Antibody mutations at the helical face of a histidine kinase

The target is a histidine kinase from Actinomycetota, possibly a single domain of it. The site lies along helices that mix charged, polar and hydrophobic side chains. None of these antibodies has been made or tested, so every structure and binding effect is a prediction.

Target sequence: MTQRERVKIAQELHDGIAQDLVGLSYSLDLLLAAPETPSVTRIELRTILFKVSALIESVRAEIFNLRAQELLSFEQSLRALLLELRSTVELKIAREDFAISAHIEEELLAISRELLRNSLKHSGASVIEISISKSENSMQYIYRDNGKGMNTPKSAGFGIRGIQERCSAINGALTTSSSSQGTNYSITLPS

Starting antibody Fv: VH: EVQLVESGGGVVQPGGSLRLSCAASGFTLEDYYMHWVRQAPGKGLEWVSVIGRTGILIYYADSVKGRFSISRDDSKNSLYLQMNSLRTEDTALYYCAKVQFEKDGNGLSPNFYMDVWGQGTTVTVSS VL: QSVLTQPPSASGTPGQRVTISCSGSSSFSGRRYFNWYQQLPGTAPKLLIYSNNKRPSGVPDRFSGSKSGTSASLAISGLQSEDEADYYCAAFDIFEFVVFGGGTKLTVL

Co-folded model of the target and the binder:
Amino acid sequence: MTQRERVKIAQELHDGIAQDLVGLSYSLDLLLAAPETPSVTRIELRTILFKVSALIESVRAEIFNLRAQELLSFEQSLRALLLELRSTVELKIAREDFAISAHIEEELLAISRELLRNSLKHSGASVIEISISKSENSMQYIYRDNGKGMNTPKSAGFGIRGIQERCSAINGALTTSSSSQGTNYSITLPS
Amino acid sequence: EVQLVESGGGVVQPGGSLRLSCAASGFTLEDYYMHWVRQAPGKGLEWVSVIGRTGILIYYADSVKGRFSISRDDSKNSLYLQMNSLRTEDTALYYCAKVQFEKDGNGLSPNFYMDVWGQGTTVTVSS
Amino acid sequence: QSVLTQPPSASGTPGQRVTISCSGSSSFSGRRYFNWYQQLPGTAPKLLIYSNNKRPSGVPDRFSGSKSGTSASLAISGLQSEDEADYYCAAFDIFEFVVFGGGTKLTVL
């Protein structure tokens, strides 16, 4: 999803669905307050109004999260995940300074989060390295941990399908290797 | 003869609390949404909070969320704003306002506007 | 974040027609309604125009409002000295419920 597309989606949610929900909540509030509304019906209307109000807050939060994630750096997002998971692993990130579309960056972040969870749960790694670099006609993302590799085919199947699907969504070619010295994931993207 | 009268303003140190009141006369408060709006000295208008007729629909400006609490007591025809953890940037003249609400014919495009305003009560937060 | 932008000042001489603009940021849609408030020196704001172009009872017809897309305009024809005031545009917004413009100080020369 490009940055322009994210802004457009936020505008549509802002102008359409959220505004319409406020109009509906006003109509429900009017019925709830009307003296002729039976008491049994008021109970149901109160419940519905609370649900609509919660949905309005949820839509507001989703729009703010879409906008705020554009401001949060790739590195900050991953370090926040490490804090959430209470990990002491050393994360090293080497990202070359070049323009990356918001859609590609978002997918690479999602892939990085999943790989990070896998390394923390399965590999025993103490160091994780991520690099993003560019050549003339391609971009390369490399993820490496220094943990024990996953040698069983069944173990390697968990999470890898989701990563492959995300790579396909950005036209990336995924290559993996694993040894007793660690696991390496390489994604090559056209530029 | 529709009137709103605010009270409860004063001088307080940062971190302090104040409770503002807004007494309505000439109309039944219960029938209307109500706003609090503030105006810092020499500055423009800034919306603070809204409360719906039943007290279920309550919204706050991000600058005051978690610190201010709006409430209404329809039996006393009064609106309140509890202000906690006050900051110097909360210094302002605080107005309450009676809200009219319109939507388009399908009930979808809401418009909130304030047809009656009080004269305001001054809050000064200084050390 | 939704923003309404007004010129900080405007001026005219008695009898002139003056317009005050109000430009919405890209997050405003063509579905939004604009309201206008007049604030005379030392007084509370007063509703001047609601729902783009409607006048409440007691507001002279020399005040008119209009809307074009995400922008609104207040026009004052036959300018009088008592029109010297601050003028605020406002619109409903789900995040702030009321977004005010920065205000325009109108001076009558």

H: and L: mark the antibody's heavy and light chains, and unprefixed residues belong to the target. Numbering is sequential along each chain.

1. H:L108, in CDR-H3, rests against D20, while L:F28, in CDR-L1, grazes D15. What do H:L108D and L:F28N do?

Result: Predicted binding is about the same, and the starting design stays. Neither new residue keeps a steady contact, and L:R32 loses its salt bridge to D15. New packing elsewhere, including H:F112 against Y26, may compensate.

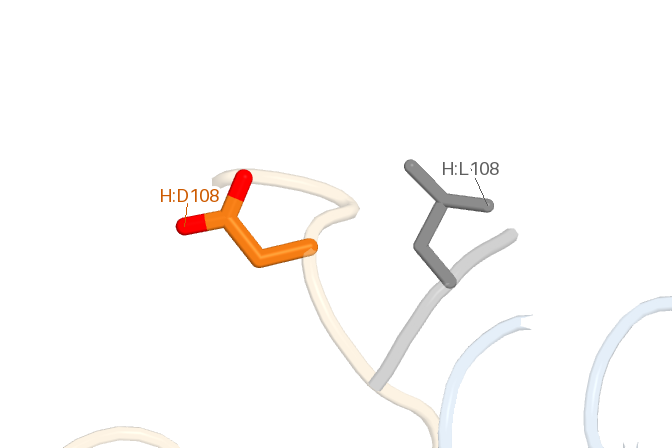
H:L108D, with the old side chain gray and the new orange; target residues, otherwise blue, are too distant to appear. Here and below, any dashes link polar atoms that lie close in one sampled model; the text follows the consensus of the predictions, so the two can differ.

2. The backbone of H:R53 hydrogen-bonds to D29. In CDR-L3, L:D93 has no steady partner, and L:F95 lies against R60, I63 and F64. What follows from H:R53S, L:D93I and L:F95E?

Result: The variant is computed to be neutral and is set aside. Serine keeps the backbone bond, and isoleucine finds no partner. Glutamate retains I63 and forms a salt bridge with R67, perhaps offsetting the lost aromatic packing.

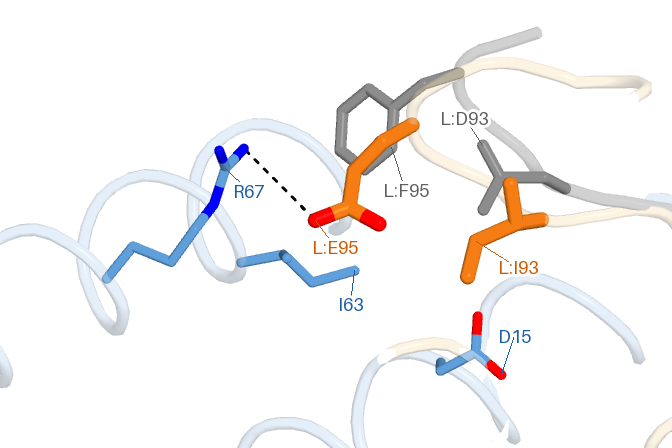
L:F95E and L:D93I, with D15, I63 and R67.

3. H:R53 bonds to D29, L:S29 brushes D15, and L:F97 meets V22. How do H:R53H, L:S29Y and L:F97L fare?

Result: Again the computed effect is neutral, so the starting design remains. The pose shifts, with histidine against D29, L30 and A33, tyrosine against E12, and leucine just reaching Y26. The added packing may balance the loss of salt bridges to D15 and D20.

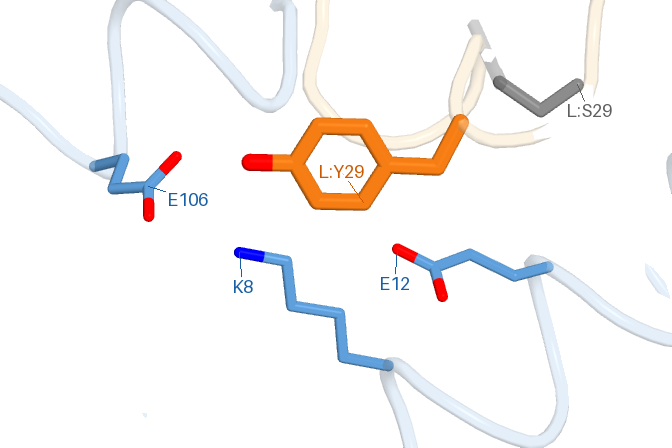
L:S29Y, with K8, E12 and E106.

4. In CDR-H3, H:F101 leans on Y26, and H:S109 has no steady contact. What about H:F101V with H:S109N?

Result: The pair is computed to be favorable and gives the best design so far. Valine still meets Y26, while the longer asparagine hydrogen-bonds to Q19. That bond plausibly helps, though neither mutation is tried alone.

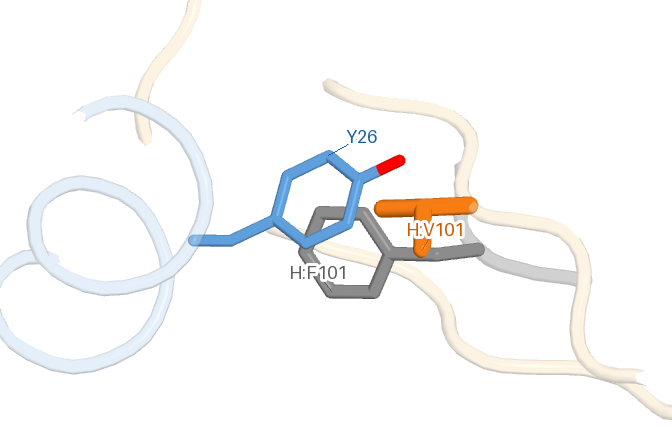
H:F101V beside Y26.

5. H:Y33, in CDR-H1, contacts Y26 and hydrogen-bonds to D29, while L:S27 skims Q11, D15 and R67. What do H:Y33I and L:S27T bring?

Result: They are computed to be unfavorable and are dropped. Threonine meets R67, and isoleucine keeps Y26 but cannot bond to D29. Lost light-chain hydrogen bonds to H14 and D15 may contribute to the decline.

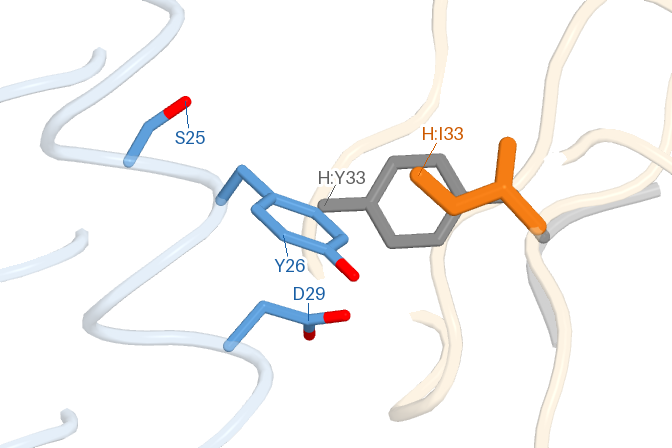
H:Y33I, with S25, Y26 and D29.

6. H:L57, in CDR-H2, nestles against S25, D29 and L49. L:S27 makes only glancing contacts, while L:R31 pairs with D20 and bonds to the backbone of D15 and G16. What happens with H:L57S, L:S27V and L:R31L?

Result: This variant is computed to be unfavorable and is discarded. Serine bonds to S25 and D29, and valine reaches V7, but leucine has no steady partner. The gains apparently cannot replace the arginine's polar network and the packing on L49.

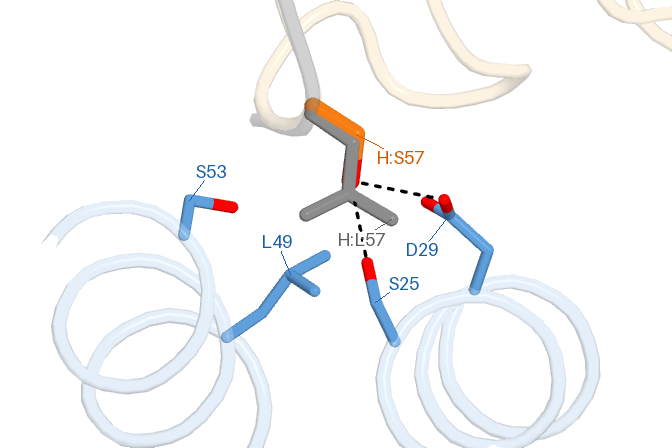
H:L57S, with S25, D29, L49 and S53.

7. H:Y33 engages Y26 and D29, L:R32 bonds to H14 and D15, and L:I94 sits among H14, A18, I56 and R60. Where do H:Y33R, L:R32L and L:I94V lead?

Result: The combination is computed to be unfavorable and is not kept. Its pose is too uncertain for contacts to explain why.

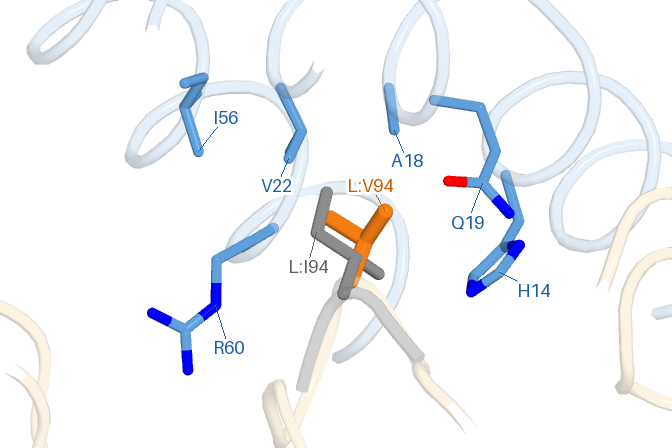
L:I94V, with H14, A18, Q19, V22, I56 and R60.

8. H:G52 grazes D29, H:Y59 lightly touches S53, I56, E57 and R60, and H:K103 hydrogen-bonds to S27. How do H:G52S, H:Y59M and H:K103L compare?

Result: Computed to be favorable, all three enter the best design so far. Serine and methionine make only faint contacts, while leucine settles against Y26. Covering that aromatic ring with a hydrophobic side chain may help, though its share is not isolated.

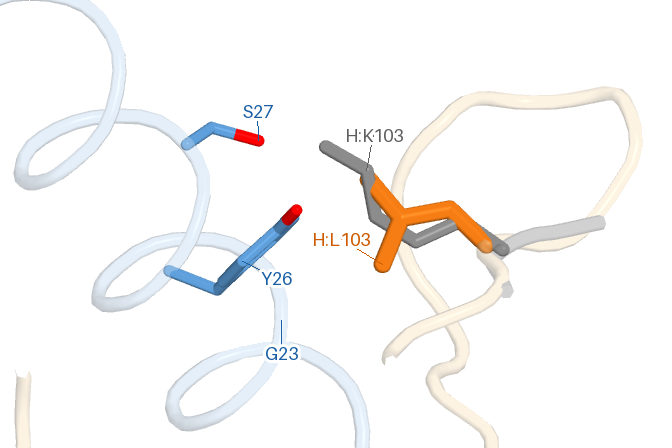
H:K103L, with G23, Y26 and S27.

9. L:R31 and L:R32 form salt bridges with D20 and D15, and L:F95 contacts H14, R60 and I63. What comes of L:R31H, L:R32Y and L:F95E?

Result: The change is computed to be unfavorable, so it is left behind. Glutamate again pairs with R67, but neither arginine replacement holds a contact. Removing both positive charges beside an acidic patch is a likely cost.

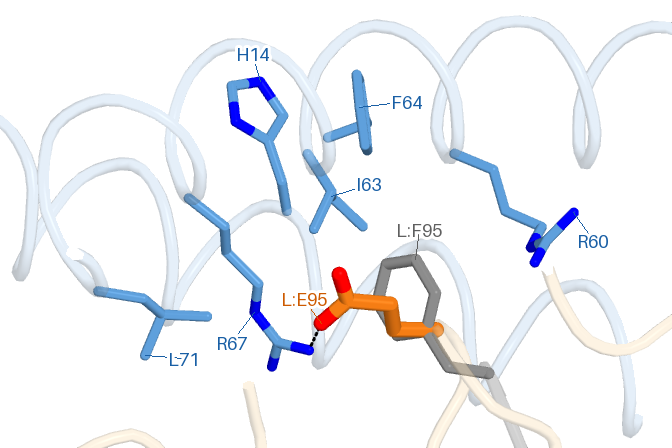
L:F95E, with neighbors including R60, I63 and R67.

10. H:Y33 still engages Y26 and D29, H:L57 now only brushes S25, S53 and I56, and L:F95 meets H14, R60 and I63. What of H:Y33G, H:L57V and L:F95Y?

Result: The trio is computed to be strongly unfavorable and is rejected. Glycine removes a whole side chain and could loosen its loop, but no reliable pose emerges to support an explanation.

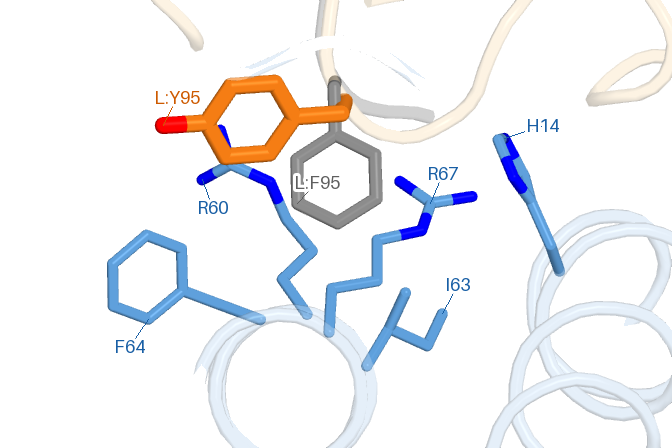
L:F95Y overlaid on the earlier pose, with H14, R60, I63, F64 and R67.

11. H:L108 touches D20, and H:P110 lies over Q19 and G23. What if H:L108D accompanies H:P110V?

Result: Together they are computed to be unfavorable, and neither stays. Aspartate sits near the like-charged D20, valine retains only G23, and H:N109 loses its bond to Q19. Repulsion may contribute, but variant 1 tolerates H:L108D, so the loop's shape without proline may also matter.

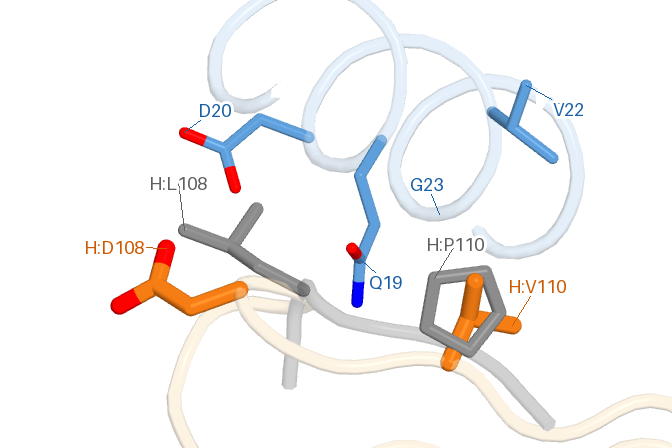
H:P110V and H:L108D, with Q19, D20, V22 and G23.

12. H:Y33 contacts Y26 and D29, whereas H:Q100 and L:G30 lack steady partners. How does the design respond to H:Y33Q, H:Q100E and L:G30R?

Result: This becomes the best design so far, as the set is computed to be favorable. Glutamine merely grazes Y26, arginine brushes E12, and glutamate has no partner. The benefit may come from a shifted pose that restores CDR-H2 contacts with S25, D29 and A33.

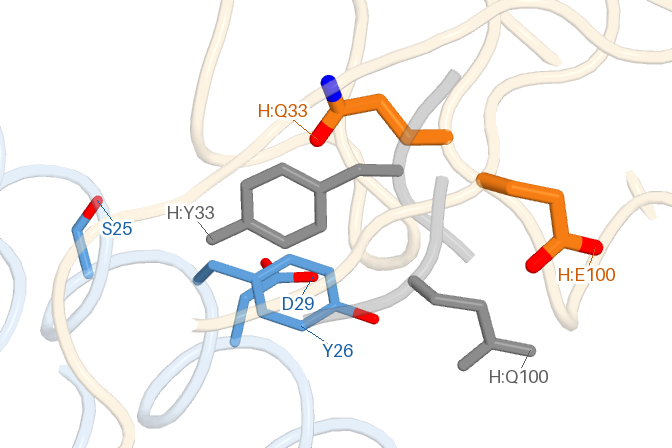
H:Y33Q and H:Q100E, with S25, Y26 and D29.

13. H:L108 rests on D20, and L:S26 skims K8 and E12. What is the effect of H:L108R with L:S26D?

Result: The pair is computed to be unfavorable and is dropped. Arginine touches D20 without forming a salt bridge, and aspartate makes no steady contact. These small differences leave the decline unexplained.

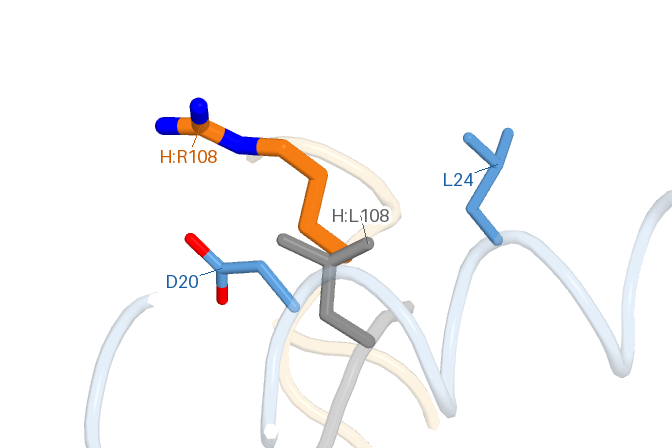
H:L108R, with D20 and L24.

14. H:I56 lies against L49 and F50, and L:F95 against R60 and I63. How do H:I56T and L:F95W turn out?

Result: They are computed to be strongly unfavorable, and both are discarded. Tryptophan keeps the same partners. Threonine retains L49 and bonds to D29 but loses F50, while H:S52 and H:T54 lose bonds to D29. A polar group here may disrupt CDR-H2, although tryptophan's bulk could also matter.

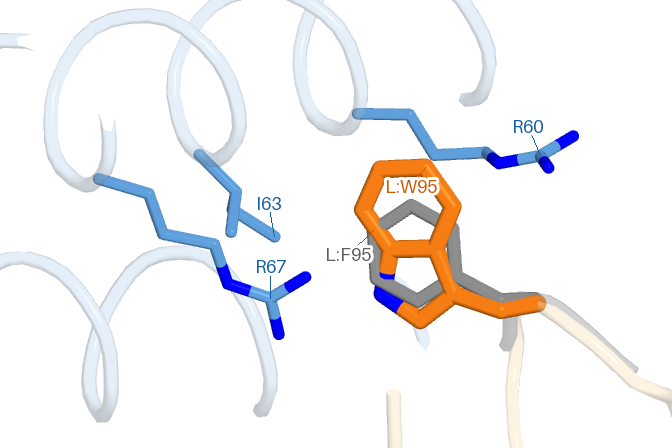
L:F95W, with R60, I63 and R67.

15. In CDR-H3, H:V99 has no steady target contact, and H:D104 sits near D20. What do H:V99D and H:D104S change?

Result: The variant is computed to be favorable and is carried forward. Neither new residue holds a target contact, but H:Q33 and H:L57 gain contacts with Y26. Relief of repulsion from D20 is a plausible reason, though the two mutations cannot be separated.

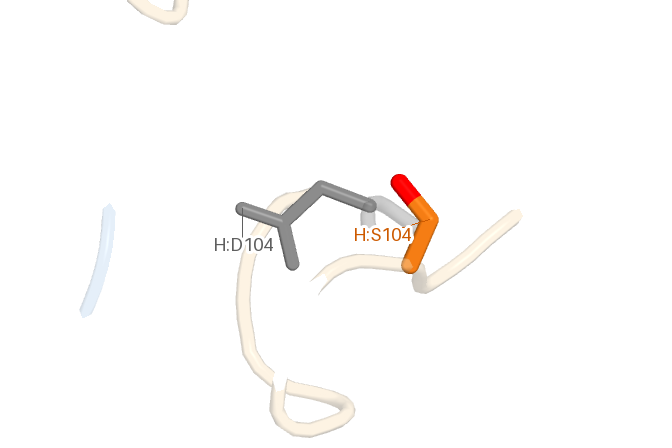
H:D104S, with no target residue near enough to draw.

Variant 15 is the best design overall, combining the mutations of variants 4, 8, 12 and 15. It is computed to be far more favorable than the start, with a confidently modelled interface.

Final antibody Fv: VH: EVQLVESGGGVVQPGGSLRLSCAASGFTLEDYQMHWVRQAPGKGLEWVSVISRTGILIMYADSVKGRFSISRDDSKNSLYLQMNSLRTEDTALYYCAKDEVELSGNGLNPNFYMDVWGQGTTVTVSS VL: QSVLTQPPSASGTPGQRVTISCSGSSSFSRRRYFNWYQQLPGTAPKLLIYSNNKRPSGVPDRFSGSKSGTSASLAISGLQSEDEADYYCAAFDIFEFVVFGGGTKLTVL

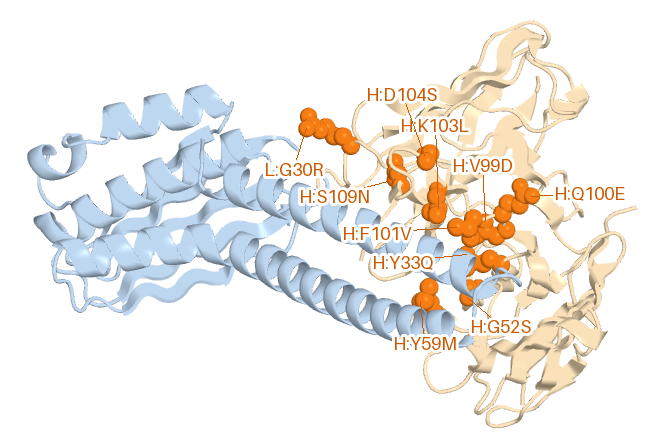
The final complex, with the target pale blue, the antibody pale orange and the mutated side chains as orange spheres.

What, then, does this target want? Along the acidic stretch of E12, D15 and D20, the predictions favor positive partners: L:R30, L:R32 and L:R31, respectively. Around V22, G23 and Y26 they favor nonpolar cover from H:V101, H:L103, H:P110, H:F112, L:F92 and L:F97. Neutral polar side chains supply hydrogen bonds, from H:Q33 to Y26, H:N109 to Q19, and H:S52 and H:T54 to D29. Hydrophobic residues complete the interface, with H:I56 and H:L57 near R46 and L49, and L:I94 and L:F95 near R60.

The predictions lean against acidic residues close to D20, replacing L:R31 or L:R32, and small polar residues in place of H:I56 or H:L57. Neither charge shows an advantage over H:L108. Because every variant carries several mutations, each of these preferences remains an inference.